# Design review of a minibinder against a tetratricopeptide repeat protein

Target, a tetratricopeptide repeat protein: MTTYEEFQRATQFFDARDYIGAARLLAPVVADEPGNRAAVELLGRAYFHSAQLGRAERVLRDLVELDPGNGWAYEALARTLERRNRADEARRYRRLAAAMGAETSTGSEVSVTAANLA

Starting binder: MSIEELRKEFYELLNKIIDKAEKYKKSKKGNSKEIEELIEEAKSYKKSIQEIDDEDLKYNYKYFKKLLES

Predicted structure:
Amino acid sequence: MTTYEEFQRATQFFDARDYIGAARLLAPVVADEPGNRAAVELLGRAYFHSAQLGRAERVLRDLVELDPGNGWAYEALARTLERRNRADEARRYRRLAAAMGAETSTGSEVSVTAANLA
Amino acid sequence: MSIEELRKEFYELLNKIIDKAEKYKKSKKGNSKEIEELIEEAKSYKKSIQEIDDEDLKYNYKYFKKLLES
């Protein structure tokens, strides 16, 4: 099976919200082609959406270097770091994301409180 | 509390958060983006409960419990 076919299958798993399955298919693709931006991004998305926070952090750090204009990557890395109890480091990446105009899912952490749920 | 017990407690906590957030969304016409994102996050942690390492589990249990209590 080619890298293209592996990536296509992983995309099908991702679209079906089987993020763990998508990540398992993508990890060897990324290991084989660490410069493959599309595969690295999809793997980062899969780890992020499956709450595999340690793996997400490592891949997202690579992604921000591969694709420094990717605002989503900075926001996802910041959120991952917040969930790993590293708020100070996360704040630095949030500032980078804001400088690029990224307006992704980060608002849910700041705006949602117990008062909103009461 | 053992890690296995904590994992079970976190799963149940995530169920409670989803239930309350869904009810809030239904009662507030045109729900906020923040509530939608909370629901999606909680569902993600619930689905991947076995993949969360011990330290992240401990931290996030405390985080989400505080979110629900106040």

All structures and binding changes described here were predicted by computation, not observed in experiments.

## Helix 1, helix 2 and the contacts around target R83

Trial 1, Y24N/K47M, gave a large predicted gain and became the incumbent. In binder helix 1, Y24 had rested against target N116, whereas N24 hydrogen-bonded to its backbone. In helix 2, K47 had only grazed target R17, whereas M47 settled against target Y19 and S50, a patch that plausibly suited an uncharged, hydrophobic side chain. The pose shifted, adding hydrogen bonds from binder K20 to the target L117 backbone and from binder E34 to target N116. Neither edit could be credited separately.

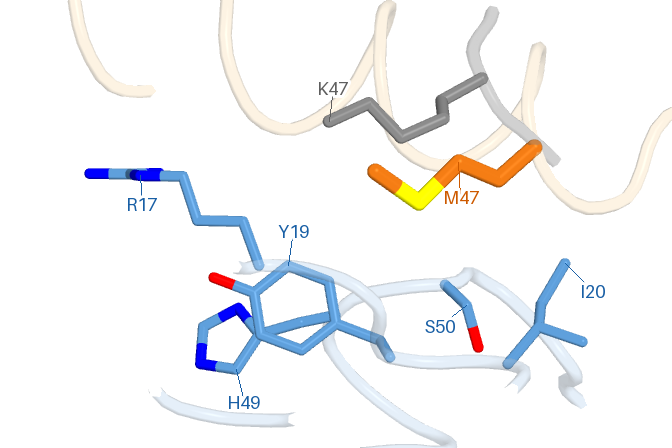
K47M is shown with target R17, Y19, I20, H49 and S50, with the old side chain gray, the new one orange and target residues blue. Here and below, any dashes link polar atoms that lie close in one sampled model; the discussion ignores those that don't recur across predictions.

Trial 2, N60D, was predicted to be very damaging and was dropped. Binder N60, in helix 3, had lain against target R83 and hydrogen-bonded to its backbone, but the variant had no reliable pose. Aspartate lacks asparagine's side-chain hydrogen-bond donor, so it may have been unable to keep that link.

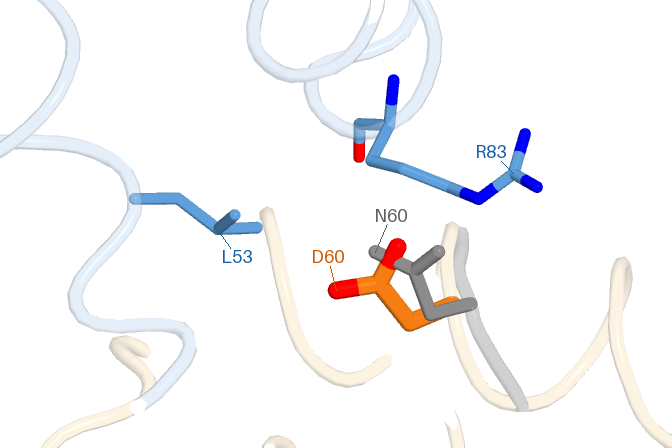
N60D is overlaid on the earlier design's pose, beside target L53 and R83.

In trial 3, E41W came out ahead in the prediction and joined the incumbent. Binder E41, in helix 2, had formed salt bridges with target R79 and R83, while W41 packed against target R83 and E109. Laying a broad indole ring against these long side chains apparently outweighed the loss of both bridges, and of another between binder E51 and target R55.

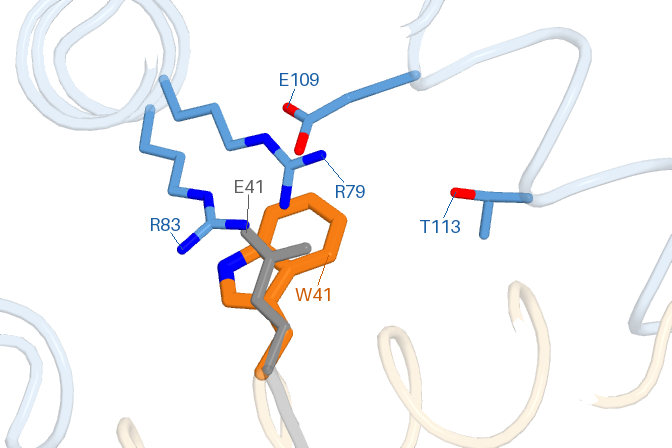
E41W appears with target R79, R83, E109 and T113.

Trial 4, A42I, brought a large predicted loss and was discarded. Binder A42, in helix 2, had no persistent target contact, and the variant could not be placed with confidence. The contacts did not explain this, although a bulkier, branched side chain might have disturbed the binder's own packing.

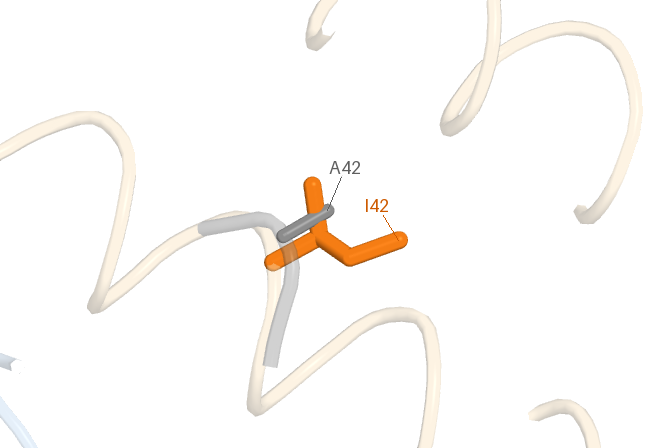
A42I is overlaid on the earlier design's pose, with no target residue near enough to draw.

## The contacts with target N116 and the R83 backbone

Trial 5, I35L/N60D, was predicted to destabilize the complex greatly, so the incumbent stayed. Early in binder helix 2, L35 leaned on target N116 just as I35 had. Binder D60, however, lost the backbone hydrogen bond and only brushed target R83. The pose moved, separating binder W41 from target E109. Given trial 2, N60D was the likelier cause.

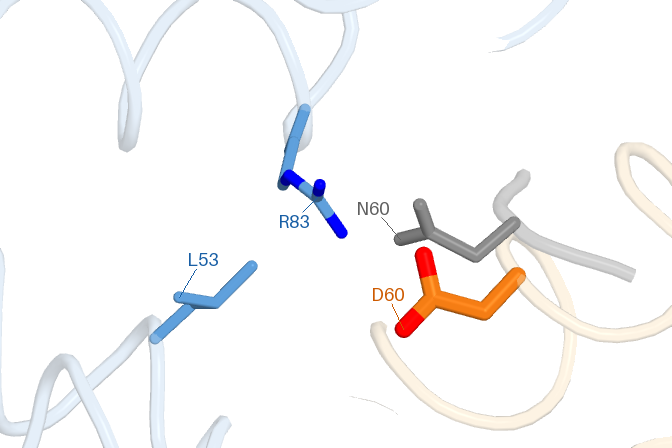
N60D is shown beside target L53 and R83.

Trial 6, I3E/I35L, came out about level in the prediction and was not adopted. Binder position 3, in helix 1, had no lasting target contact with either side chain, and L35 preserved the packing against target N116. This suggested that leucine had contributed little to the loss in trial 5.

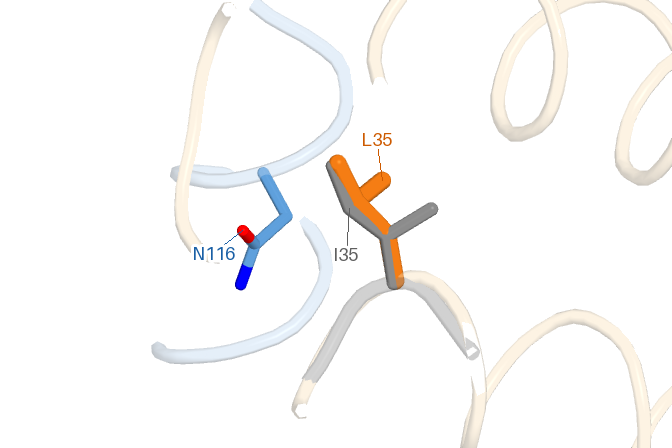
I35L is shown next to target N116.

Trial 7 applied N60D alone to the incumbent, now carrying W41, and the result was a large predicted loss. Without binder N60 and its bond to the target R83 backbone, no dependable pose emerged. The tryptophan's packing on the same arginine evidently could not compensate, and N60 was kept.

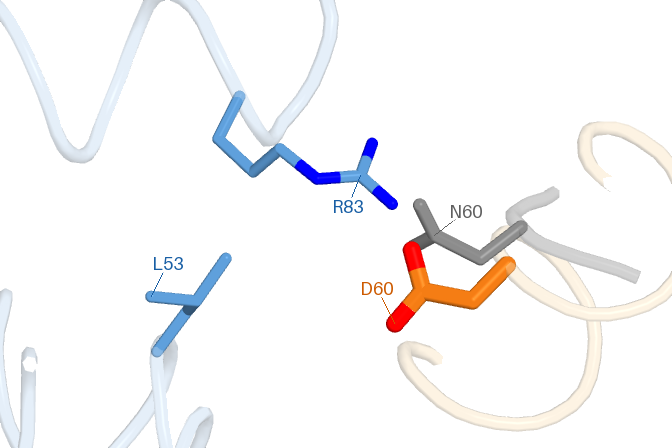
Target L53 and R83 are drawn around the N60D edit.

In trial 8, N60D/S70V fell far behind in the prediction and was rejected. S70, the binder's last residue, had no steady partner on the target, while N60 had held the target R83 backbone. The variant's placement was uncertain, which N60D alone was enough to explain.

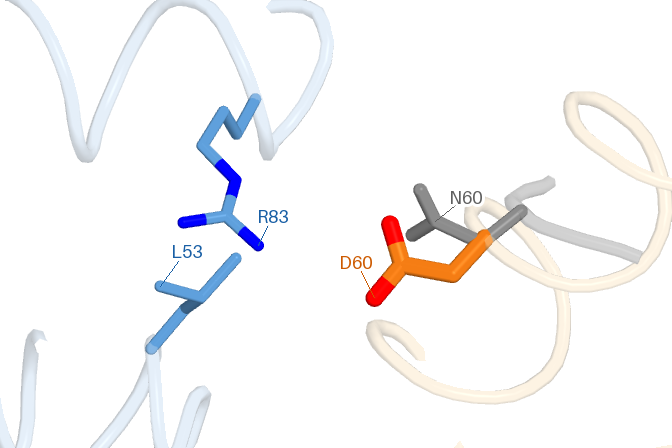
The N60D edit appears with target L53 and R83.

## Helix 2 along target Y19, S50 and A51, and the binder's N terminus

Trial 9, Y45E/M47V, was predicted to be very harmful and was set aside. Binder Y45 had covered target A51, and binder M47 had reached target Y19, I20 and S50. The variant had no trustworthy pose. Either a charge in place of the ring or a shorter, branched residue in place of methionine could have spoiled this packing, and their effects were not separated.

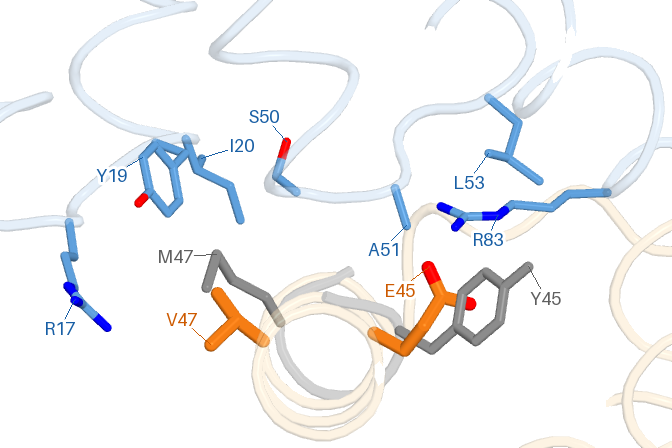
Y45E/M47V is overlaid on the earlier design's pose, with target R17, Y19, I20, S50, A51, L53 and R83.

Trial 10, I3E, was predicted to be harmless but offered no gain, leaving the incumbent unchanged. As in trial 6, neither side chain at this binder position engaged the target consistently, which probably explained why adding a charge mattered so little.

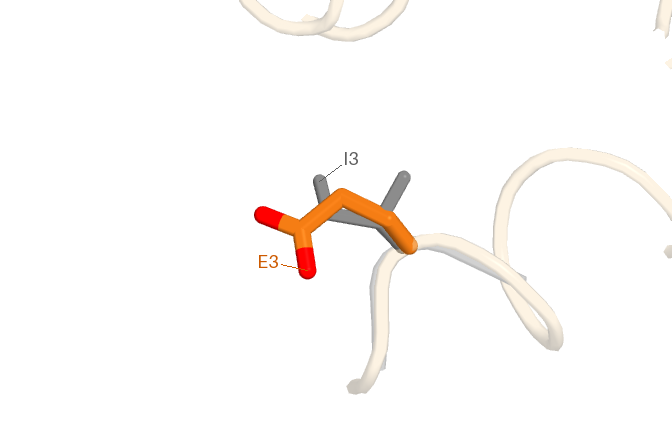
I3E is shown with no target residue close enough to draw.

For trial 11, I35L/A42I, the predicted loss was large, and neither edit was kept. Binder I35 had touched target N116, binder A42 had no regular target contact, and the variant could not be positioned reliably. Since I35L had been tolerated in trial 6 and A42I damaging in trial 4, suspicion fell on A42I.

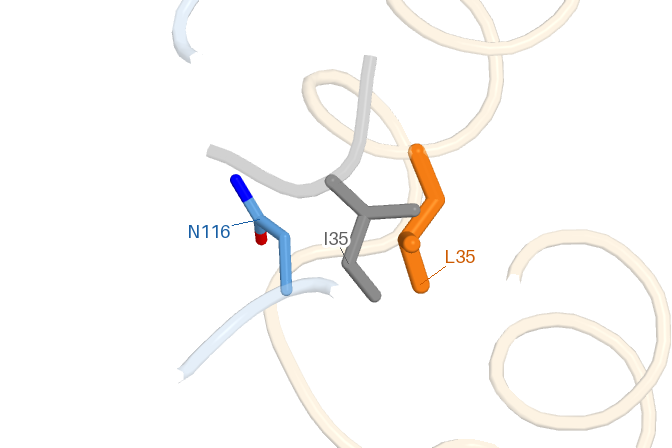
I35L appears alongside target N116.

Trial 12, S44L, came out behind in the prediction, so serine stayed. Binder S44 had fitted against target S50 and A51, whereas L44 met target H49 and A51. Some contacts formed elsewhere, but binder E40 lost its salt bridge to target R17, and binder M47 left target Y19 and S50. The larger side chain may have kept helix 2 from seating closely.

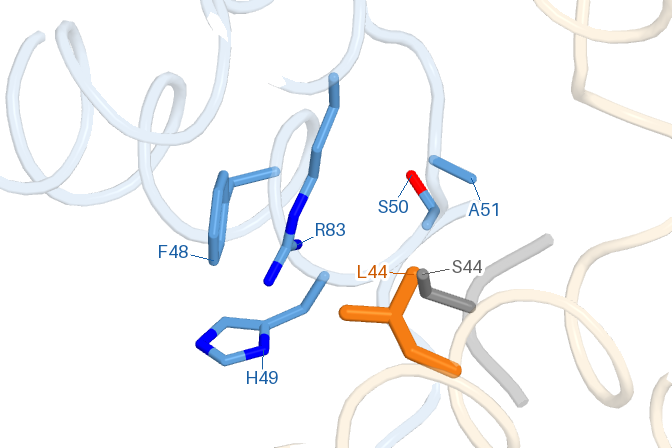
S44L is shown among target F48, H49, S50, A51 and R83.

## The flanking helices, the binder's C terminus and the central helix 2 face

Trial 13, N24L/Y59D, was predicted to be severely damaging and was not carried forward. Binder L24 could not make asparagine's hydrogen bond to the target N116 backbone and scarcely reached that residue. In helix 3, Y59 had lain across target R83 and N85, while D59 contacted target R84 instead. The pose shifted, and binder K20, N31 and E34 lost their hydrogen bonds to target L117 or N116. Either edit, or both, could have been responsible.

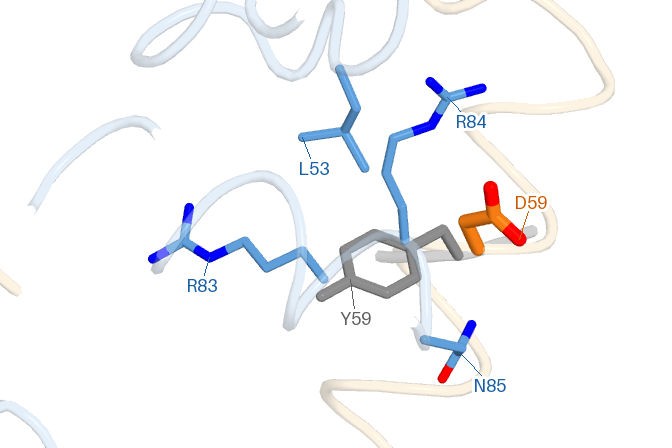
Y59D is shown with the old binder overlaid on the new pose, near target L53, R83, R84 and N85.

Trial 14, M47D, finished far behind in the prediction and was dropped. Binder M47 had spanned target Y19, I20 and S50, and with aspartate there was no convincing pose. A short, charged side chain probably could neither fill this largely nonpolar patch nor shed its water cheaply there.

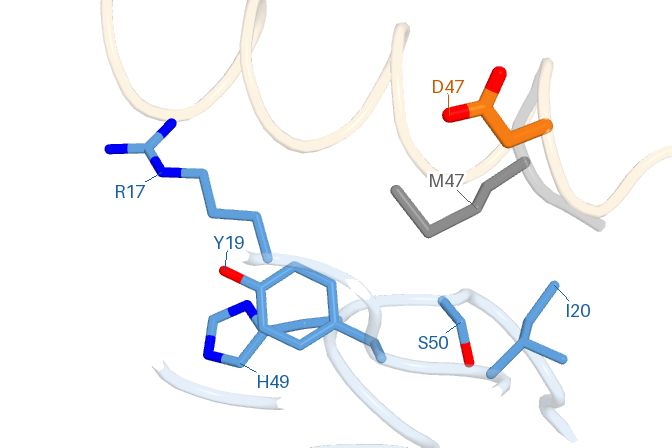
M47D is overlaid on the earlier design's pose, with target R17, Y19, I20, H49 and S50.

In trial 15, S70V was predicted to be tolerated, without displacing the incumbent. Neither serine nor valine at the binder's tail made a sustained target contact, supporting the view that N60D had driven the loss in trial 8.

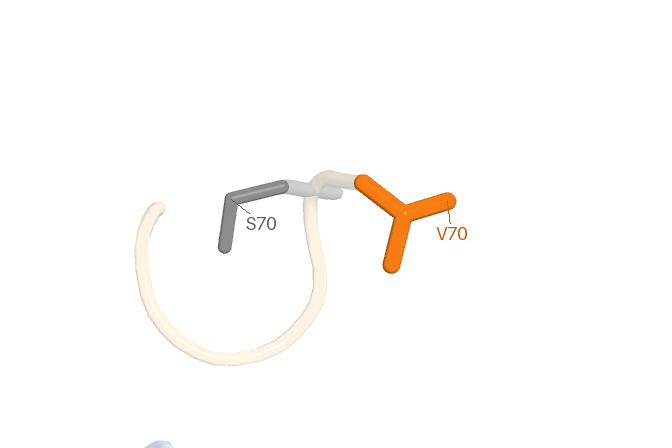
S70V is shown with no target residue within drawing range.

Trial 16, W41E/S44L, produced a large predicted loss and was rejected. Binder E41 regained a salt bridge with target R83 but gave up tryptophan's packing on target R83 and E109. Binder L44 again met target H49 and A51, while binder E40 and M47 parted from target R17 and S50, respectively. Trials 3 and 12 suggested that both edits contributed.

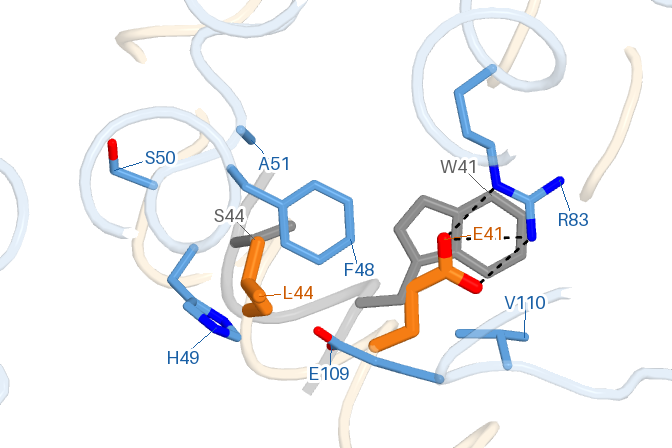
W41E/S44L appears with target F48, H49, S50, A51, R83, E109 and V110.

Trial 17, Y45K/N60Q, was predicted to destabilize the complex strongly, and the incumbent stood. Binder Y45 had rested on target A51 and binder N60 had bonded to the target R83 backbone, but the variant's pose was unresolved. Lysine may have suited the arginine-rich surroundings poorly, or glutamine may have placed its amide too far out. Neither edit was tested alone.

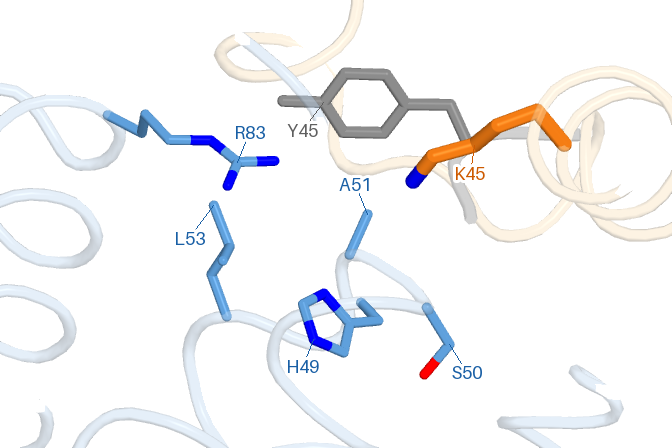
Y45K is shown with target H49, S50, A51, L53 and R83.

## The whole interface

The best design was the incumbent from trial 3, Y24N/E41W/K47M, with a large predicted gain over the start and a confidently modelled interface.

Final binder: MSIEELRKEFYELLNKIIDKAEKNKKSKKGNSKEIEELIEWAKSYKMSIQEIDDEDLKYNYKYFKKLLES

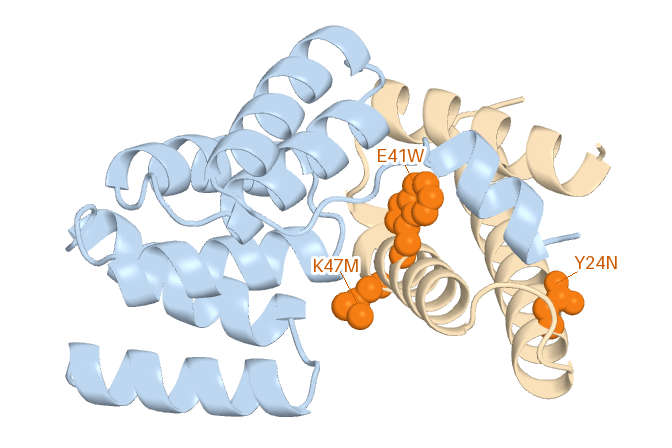
The final complex is shown with the target pale blue, the binder pale orange and the side chains that differ from the start as orange spheres.

Along binder helix 2, the predictions favored tryptophan over glutamate at 41, against target R83 and E109, and a long hydrophobic residue at 47, against target Y19, I20 and S50. They also favored keeping positions 42 and 44 small. In helix 3, they favored asparagine at 60, hydrogen-bonded to the target R83 backbone.

The preferred model also held target N116 and L117 through hydrogen bonds from binder K20, N24, N31 and E34, and placed binder Y45 on target A51 and binder Y59 on target R83 and N85. Support for an amide at 24 and aromatic rings at 45 and 59 came only from paired edits. Acidic binder residues formed salt bridges that were never tested directly: E37 with target R79, E40 with target R17, and D53 and D56 with target R84.

The predictions argued against aspartate at binder 47 or 60, isoleucine at 42 and leucine at 44, while the edits at 3, 35 and 70 appeared neutral. Despite this target's many arginines, they favored well-fitted packing and backbone hydrogen bonds over additional negative charge.